Antibody variants against a DUF357 domain-containing protein

The target was a DUF357 domain-containing protein from Nanoarchaeota, and the sequence used may represent one domain of it.

Target sequence: MDINIEELLYYLNREYDKLNKIFSDIRFFNRNIEDYVRSYYNDFLYFYDRKEYIKAFELENYIWGIIDILLNLKLIEVKEEYKKWFKLFI

The binder was an antibody Fv, with a heavy and a light variable domain.

Starting design: VH: QVQLVQSGAEVRKPGASVTVSCKTSGYTFTRYYMVWVRQAPGQGLEWMGVINPLTLNTYFAQKFKGRVTLTRDTSTSTVFMELSSLRSDDTAIYYCARGNPAYRTIPGAGPFDFWGQGTLVTVSS VL: DIVMTQSPLSLPVTPGEAASISCRSSQSLLFSNGQNFLDWYLQKPGQSPQLLIYLASNRYTGVPHRFSGSGSGTEFTLKISRVEAEDVGVYYCMQSLGTPTFGQGTKVEIK

Predicted starting complex, target first:
Amino acid sequence: MDINIEELLYYLNREYDKLNKIFSDIRFFNRNIEDYVRSYYNDFLYFYDRKEYIKAFELENYIWGIIDILLNLKLIEVKEEYKKWFKLFI
Amino acid sequence: QVQLVQSGAEVRKPGASVTVSCKTSGYTFTRYYMVWVRQAPGQGLEWMGVINPLTLNTYFAQKFKGRVTLTRDTSTSTVFMELSSLRSDDTAIYYCARGNPAYRTIPGAGPFDFWGQGTLVTVSS
Amino acid sequence: DIVMTQSPLSLPVTPGEAASISCRSSQSLLFSNGQNFLDWYLQKPGQSPQLLIYLASNRYTGVPHRFSGSGSGTEFTLKISRVEAEDVGVYYCMQSLGTPTFGQGTKVEIK
């Protein structure tokens, strides 16, 4: 399997920047949900820092799936300017 | 109060496997990382690996990759470390330690703020 | 792996004297957020290690103020301003910027 590392890093780093901004200001309305999501975010940053890029890419997409649904269900709040990155359908 | 209580001493022959348990109490098991550190007799500390008990993600020092397996049981708040293909130079005291991510602003286990009492594993022919 | 080198490896002291332990890393431990990923542990005789200092200079809860950490990048120092008998044991630095690695340890003992 041929992996284009430059392309992987492009998408990985783009979403890394977005997630860092979101997580610096995100508000959770349930402590258990917050613990769950923040634990995955911590793992994502850990593997990214270790240059385990395939694992980091897997984790960032998992996190996006979770927070996208949580925002649509009004279980989190983010800055208005970040809502442009979400798939809002509720 | 936070406690990490490890299983008792083990004796094994080369080529066997051993499992050491680390039972936790006094804190929310899934909010903290669990690391394993060993110390050969008269020697320094050697970091082996880490598990996130919530996500099950693990990371290992290269030396131990492929020989160490970390698992957990949330119902008993216990982490298990299995070391396989034992050699005589695996004789050591094995410690579990809690990594507290609240003490840092970037990822990882954080500093190891609580430690188990240690488990002596002796590998002899 | 990042190699951690401690000096001295043995440090006999008289109670009431100051002690200084050096730790050098093969790579900078300074991360982009301005923090140094260097911790110090003490292992007293017959005991498990205990955390003293995290992120180079922060004392862990309950650690006496006679312990202080300093340094940045590749050079770090742990100082004990007035050594007490209870301070004997082996001191380890550990980096956690990469895969965690410990220094060789510095044995502090009363002479």

The site was a mostly helical surface mixing acidic, basic and aromatic side chains. At the start, heavy-chain loops met target Asp35, Tyr36, Ser39, Tyr40, Asp43, Tyr46, Phe47 and Lys55, while both chains reached Arg50. Binder residues carry H: or L: for the heavy or light chain, and residues without a prefix belong to the target. Numbering runs sequentially along each chain and follows no antibody scheme.

No experiment stands behind any structure or binding outcome here; all are computed predictions. Each step was made on the baseline, meaning the best design up to that point, and compared with it.

Step 1. With H:Gly99 to Glu and H:Ile106 to Tyr, both in CDR-H3, predicted binding improved greatly. H:Ile106 had made no lasting contact, whereas the tyrosine lay against Leu45 and Asp49 and hydrogen-bonded to Asp49. Position H:99 had no regular partner before or after. Elsewhere, H:Tyr33 came against Tyr46 and H:Tyr59 against Glu52, while H:Arg31 lost its packing with Asp35, H:Leu54 left Tyr40, and the L:Leu97 backbone lost its bond to Arg50. A ring tipped with a hydroxyl plausibly suited the neighbouring leucine and carboxylate, although the glutamate may have helped by shaping the loop. Both replacements entered the baseline.

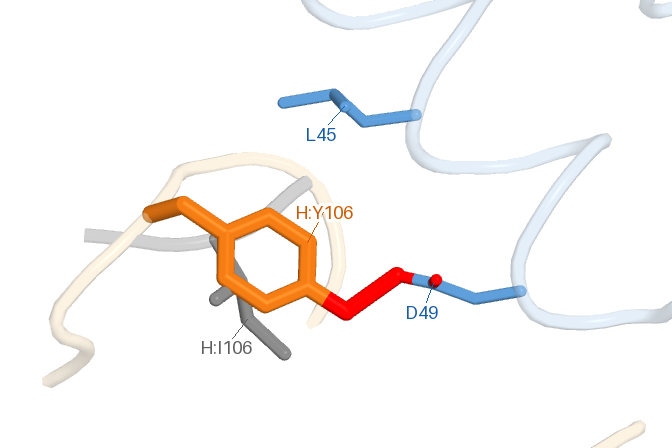
H:Ile106 to Tyr beside Leu45 and Asp49, with the old side chain in gray, the new one in orange and target residues in blue, as in all the close-ups. Each close-up shows one of several predicted models, with close polar atoms joined by dashes; the description keeps to bonds found in a majority of the models.

Step 2. Swapping H:Leu54 to Lys in CDR-H2 left a weaker predicted binder. The lysine rested against Tyr36 and Ser39 just as the leucine had, so the contacts alone did not explain the loss. A branched, nonpolar side chain may fit this patch better than a flexible one whose charge found no partner. The baseline kept the leucine.

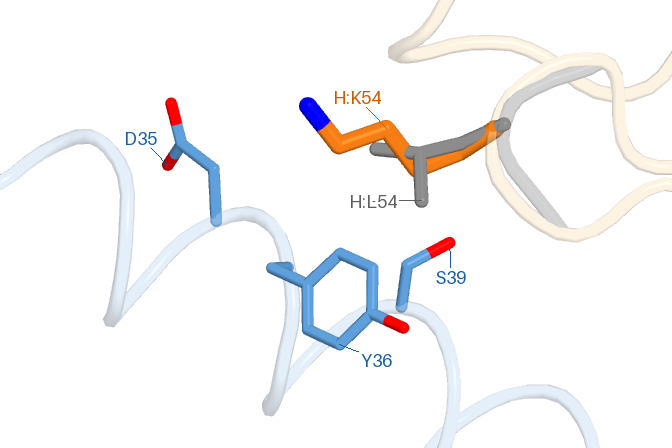
H:Leu54 to Lys, shown with Asp35, Tyr36 and Ser39.

Step 3. When the binder underwent H:Val50 to Ile and H:Asn57 to Asp in CDR-H2, its complex was predicted to form far less readily. The variant could not be placed reliably on the target, so only the old contacts offered clues. H:Val50 had touched Tyr46, and H:Asn57 had hydrogen-bonded to Asp43 and Lys55 while lying against Asp43 and Phe47. Aspartate might suit Lys55, but it would remove the amide donor and put a negative charge beside Asp43. The larger isoleucine could also have crowded Tyr46. Neither replacement was kept.

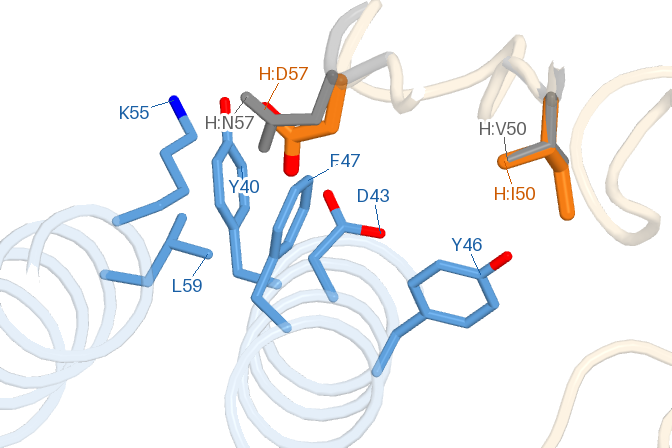
H:Asn57 to Asp and H:Val50 to Ile, laid onto the earlier design's pose near Tyr40, Asp43, Tyr46, Phe47, Lys55 and Leu59.

Step 4. Computationally, the binder carrying L:Ser96 to Asn and L:Leu97 to Phe in CDR-L3 bound more favourably than the baseline. The serine had held Arg50 through its backbone alone; the asparagine kept that bond and added a side-chain hydrogen bond. Position L:97 only grazed Asp49 and Arg50 in either form. H:Pro101 gained contact with Asn42, and H:Tyr106 stopped packing against Asp49. An amide oxygen is a good acceptor for arginine, which offered a likely explanation, though the phenylalanine's share was unknown. Both were carried forward.

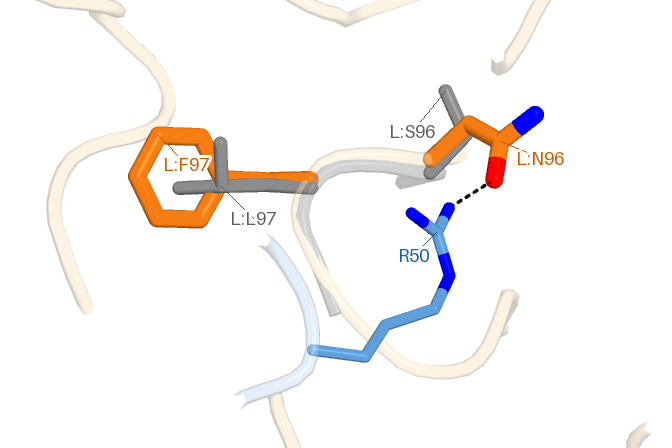
L:Ser96 to Asn and L:Leu97 to Phe, shown with Arg50.

Step 5. Relative to the baseline, H:Arg31 to Ser in CDR-H1 made a poorer predicted binder. The arginine had formed a salt bridge with Asp35, despite sitting near the target's own positively charged Arg31. The short, neutral serine held no lasting contact, and H:Pro101 also came away from Asn42. The salt bridge appeared to be worth more than relief from the nearby like charge, and the arginine stayed.

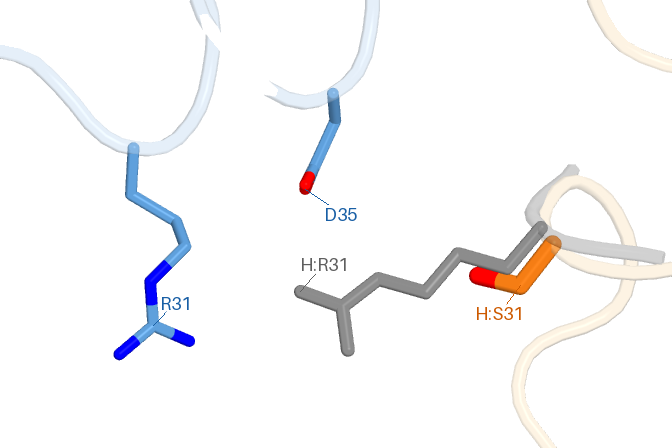
H:Arg31 to Ser, shown with the target's Arg31 and Asp35.

Step 6. Under the variant with H:Asn52 to Thr and H:Thr55 to Arg, both in CDR-H2, the modelled interaction was strongly disfavoured. No dependable binding arrangement emerged. H:Asn52 had hydrogen-bonded to Ser39 and Asp43, and H:Thr55 had nestled among Ser39, Tyr40 and Asp43 while also bonding to Asp43. Threonine may have been too short to replace the amide. Arginine, although opposite in charge to Asp43, may have been too large for the space. The baseline was unchanged.

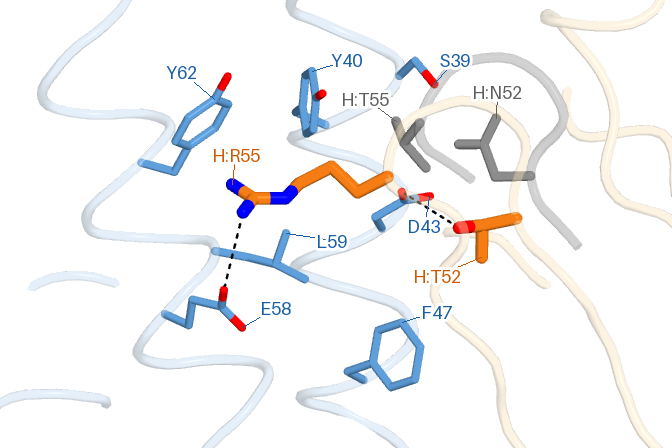
H:Thr55 to Arg and H:Asn52 to Thr, shown with Ser39, Tyr40, Asp43, Phe47, Glu58, Leu59 and Tyr62.

Step 7. With H:Tyr59 to Ser in CDR-H2 and L:Gly98 to Arg in CDR-L3, predicted binding weakened sharply. The variant's position on the target was left uncertain. The tyrosine had spread across Tyr46, Phe47, Arg50 and Glu52, a surface serine could hardly cover. The glycine backbone had hydrogen-bonded to Arg50, and an arginine there would bring bulk and like charge to that residue. Either change could have done the damage, and both were dropped.

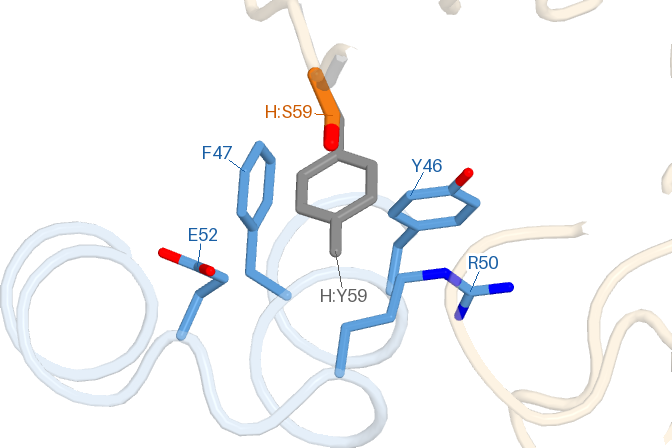
H:Tyr59 to Ser, laid onto the earlier design's pose beside Tyr46, Phe47, Arg50 and Glu52.

Step 8. Swapping H:Arg31 to Trp and H:Thr55 to Met left a much weaker predicted binder. The modelling settled on no trustworthy complex. Tryptophan could not reproduce the salt bridge to Asp35, and methionine lacked the hydroxyl that had bonded to Asp43. Losing the salt bridge in step 5 had been less damaging, which pointed to the added bulk or the lost hydroxyl as a further cost. Neither replacement was retained.

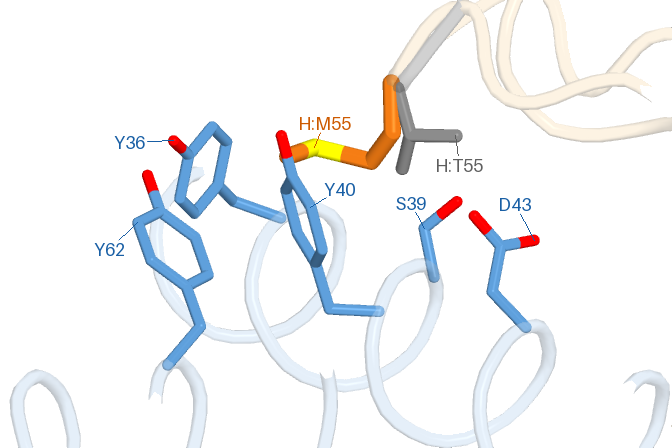
H:Thr55 to Met, laid onto the earlier design's pose near Tyr36, Ser39, Tyr40, Asp43 and Tyr62.

Step 9. When the binder underwent L:Phe31 to His in CDR-L1, its complex was predicted to form more readily. The phenylalanine had simply leaned against Asp49. Histidine preserved that contact and added a hydrogen bond to the same residue. This replacement was made alone, so the gain belonged to it, probably because a ring with an NH donor suits a carboxylate better than a nonpolar ring does. It joined the baseline.

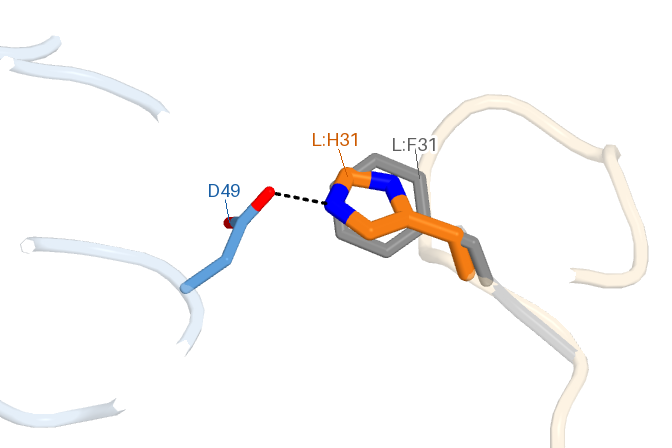
L:Phe31 to His, shown with Asp49.

Step 10. Computationally, the binder carrying H:Glu99 to Asp and L:Asn96 to Ser bound less favourably than the baseline. The glutamate had by now been brushing Tyr46, and the shorter aspartate made no regular contact. The restored serine only skimmed Arg50, giving up both the side-chain and backbone hydrogen bonds. New contacts from H:Asn57 to Asp43, H:Tyr106 to Asp49 and H:Pro107 to Asn42 did not compensate. The result agreed with step 4 in suggesting a role for the asparagine, again without isolating it. The baseline stood.

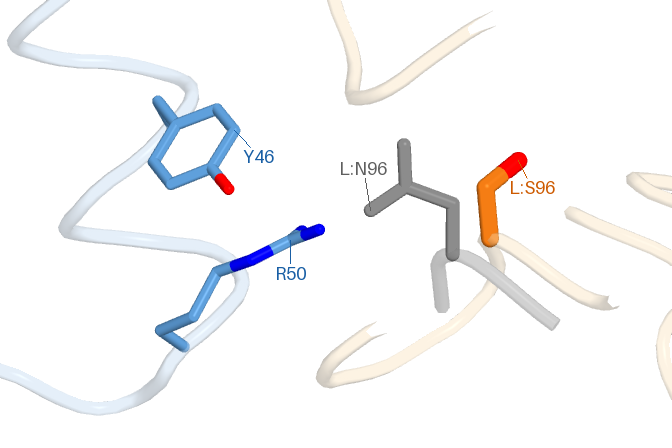
L:Asn96 to Ser, shown with Tyr46 and Arg50.

Step 11. Relative to the baseline, H:Tyr59 to Gly and H:Gly108 to Gln made a far poorer predicted binder. The tyrosine's broad contact shrank to a faint touch on Phe47. In CDR-H3, the glutamine lay against Asn42 but lacked the backbone hydrogen bond that glycine had made to it. H:Asn57 lost Phe47 and Lys55, and H:Thr55 packed less against Asp43, although H:Asn57 moved against Asp43 and H:Glu99 gained a hydrogen bond and packing with Tyr46. Removing the ring probably loosened neighbouring CDR-H2 contacts, with the glutamine possibly adding to the loss. Both were discarded.

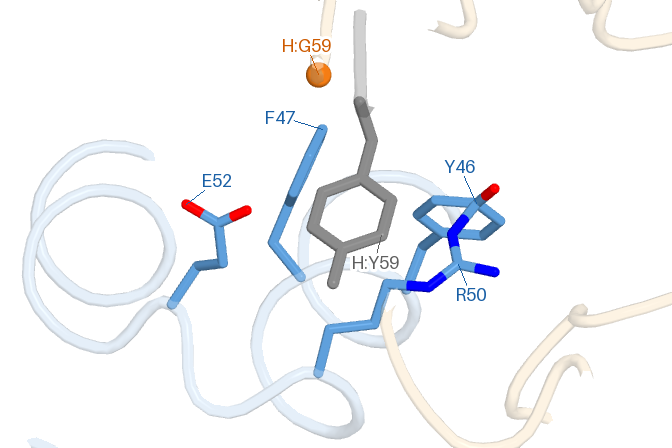
H:Tyr59 to Gly, shown with Tyr46, Phe47, Arg50 and Glu52.

Step 12. Under the variant with H:Tyr33 to Glu in CDR-H1 and H:Pro107 to Ser in CDR-H3, the modelled interaction was heavily disfavoured. No convincing placement was found. H:Tyr33 had hydrogen-bonded to Asn42 and to the side chain and backbone of Asp43, with its ring against Tyr46. H:Pro107 had rested on Leu45. Glutamate would remove the ring and face Asp43 with like charge, while serine would give up nonpolar contact and loop stiffness. Neither was carried forward.

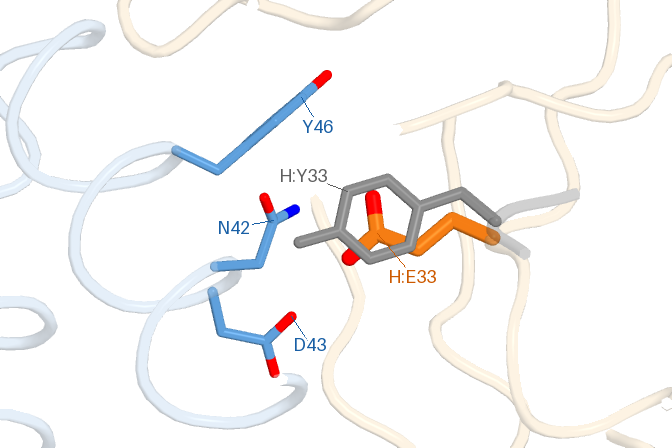
H:Tyr33 to Glu, laid onto the earlier design's pose beside Asn42, Asp43 and Tyr46.

Step 13. With H:Leu54 to Arg and H:Tyr59 to Asp, predicted binding fell steeply. The binder shifted on the target. The arginine lost the leucine's hold on Tyr36 and Ser39, and the aspartate only grazed Tyr46 and Arg50. The bonds from H:Asn57 to Lys55 and from the L:Asn96 backbone to Arg50 also went, as did the contact of H:Pro107 with Leu45. Charged side chains seemed poor substitutes at these packing positions, even with Arg50 available as a partner for aspartate. The baseline remained.

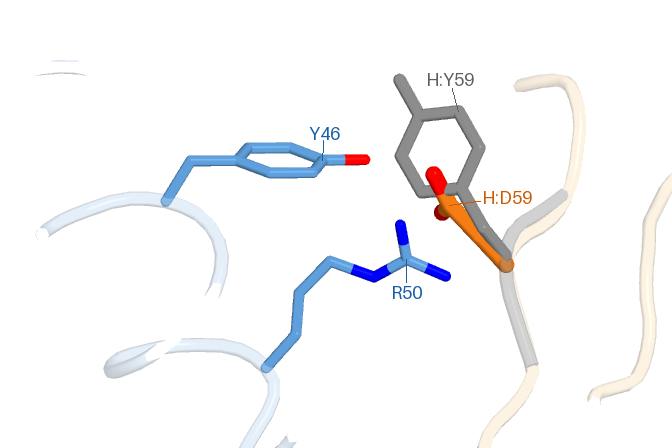
H:Tyr59 to Asp beside Tyr46 and Arg50, with the old binder laid onto the new pose.

Step 14. Swapping H:Tyr33 to Phe and H:Arg104 to Ile left a weaker predicted binder. The phenylalanine ring lay against Asn42 and Tyr46, but the hydrogen bonds to Asn42 and Asp43 disappeared with the hydroxyl. Position H:104, in CDR-H3, stayed out of regular contact in both forms, and H:Asn57 gained packing with Asp43. The missing hydroxyl was the likelier cause, though an indirect effect of the isoleucine could not be excluded. Both were set aside.

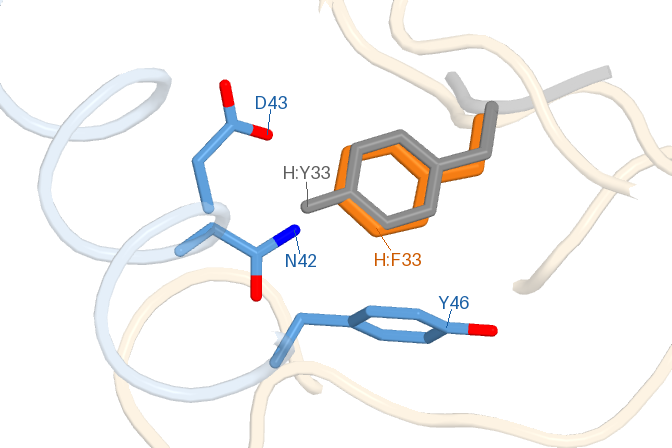
H:Tyr33 to Phe, shown with Asn42, Asp43 and Tyr46.

Step 15. When the binder underwent H:Thr58 to Leu in CDR-H2, its complex was predicted to form about as readily as before. Both side chains were at the very edge of contact with Phe47. Although the position lay between H:Asn57 and H:Tyr59, it apparently offered little surface for a more hydrophobic residue to use. The baseline kept the threonine.

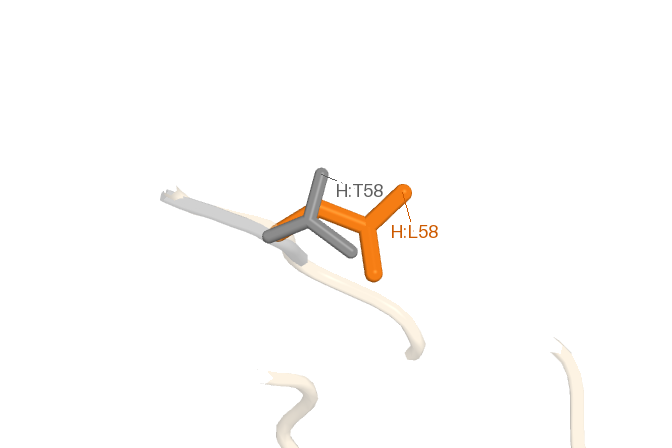
H:Thr58 to Leu, with no target residue close enough to be drawn.

Step 16. Computationally, the binder carrying H:Thr55 to Pro and H:Asn57 to Asp bound far less favourably than the baseline. Its binding geometry could not be established. Both original side chains had hydrogen-bonded to Asp43. Proline would remove the hydroxyl and constrain the loop, and aspartate, as in step 3, would set one carboxylate against another. Their separate effects remained unknown, and neither was kept.

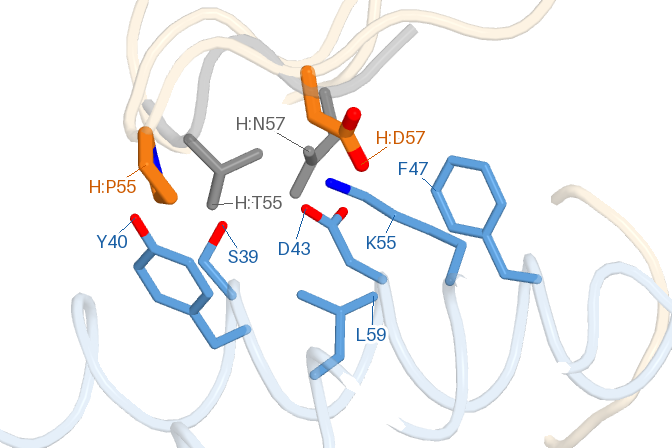
H:Asn57 to Asp and H:Thr55 to Pro, laid onto the earlier design's pose near Ser39, Tyr40, Asp43, Phe47, Lys55 and Leu59.

The best design overall came from step 9. It carried H:Gly99 to Glu, H:Ile106 to Tyr, L:Phe31 to His, L:Ser96 to Asn and L:Leu97 to Phe. It was predicted to bind far better than the start, and its interface was modelled with confidence. H:Tyr106 no longer showed a firm target contact in this design, so its lasting contribution was uncertain.

Final design: VH: QVQLVQSGAEVRKPGASVTVSCKTSGYTFTRYYMVWVRQAPGQGLEWMGVINPLTLNTYFAQKFKGRVTLTRDTSTSTVFMELSSLRSDDTAIYYCARENPAYRTYPGAGPFDFWGQGTLVTVSS VL: DIVMTQSPLSLPVTPGEAASISCRSSQSLLHSNGQNFLDWYLQKPGQSPQLLIYLASNRYTGVPHRFSGSGSGTEFTLKISRVEAEDVGVYYCMQNFGTPTFGQGTKVEIK

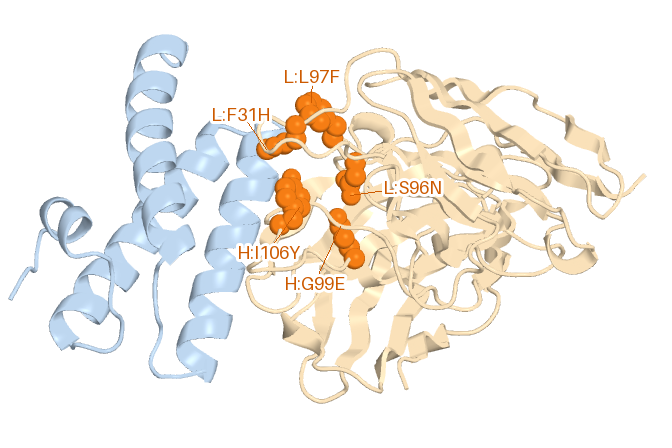
The whole final complex, with the target in pale blue, the binder in pale orange and the side chains that differ from the start as orange spheres.

For this target, the predictions favoured neutral hydrogen-bonding side chains around Asp43, supplied by H:Tyr33, H:Asn52, H:Thr55 and H:Asn57. They favoured a broad aromatic ring at H:59 across Tyr46, Phe47, Arg50 and Glu52, nonpolar leucine at H:54 against Tyr36 and Ser39, and arginine at H:31 for Asp35. On the light chain, a polar ring at L:31 suited Asp49, and an amide at L:96 appeared to suit Arg50. H:Val50 and H:Pro107 supplied compact nonpolar contacts, while the glycines at H:108 and L:98 offered backbone bonds to Asn42 and Arg50.

The predictions argued against acidic residues facing Asp43, bulk or proline at H:55, positive charge at H:54, and loss of either the H:Tyr59 ring or the H:Tyr33 hydroxyl. Most of these warnings rested on paired replacements, so the effects at H:31, H:54 and L:31, each tested alone, were the most securely assigned.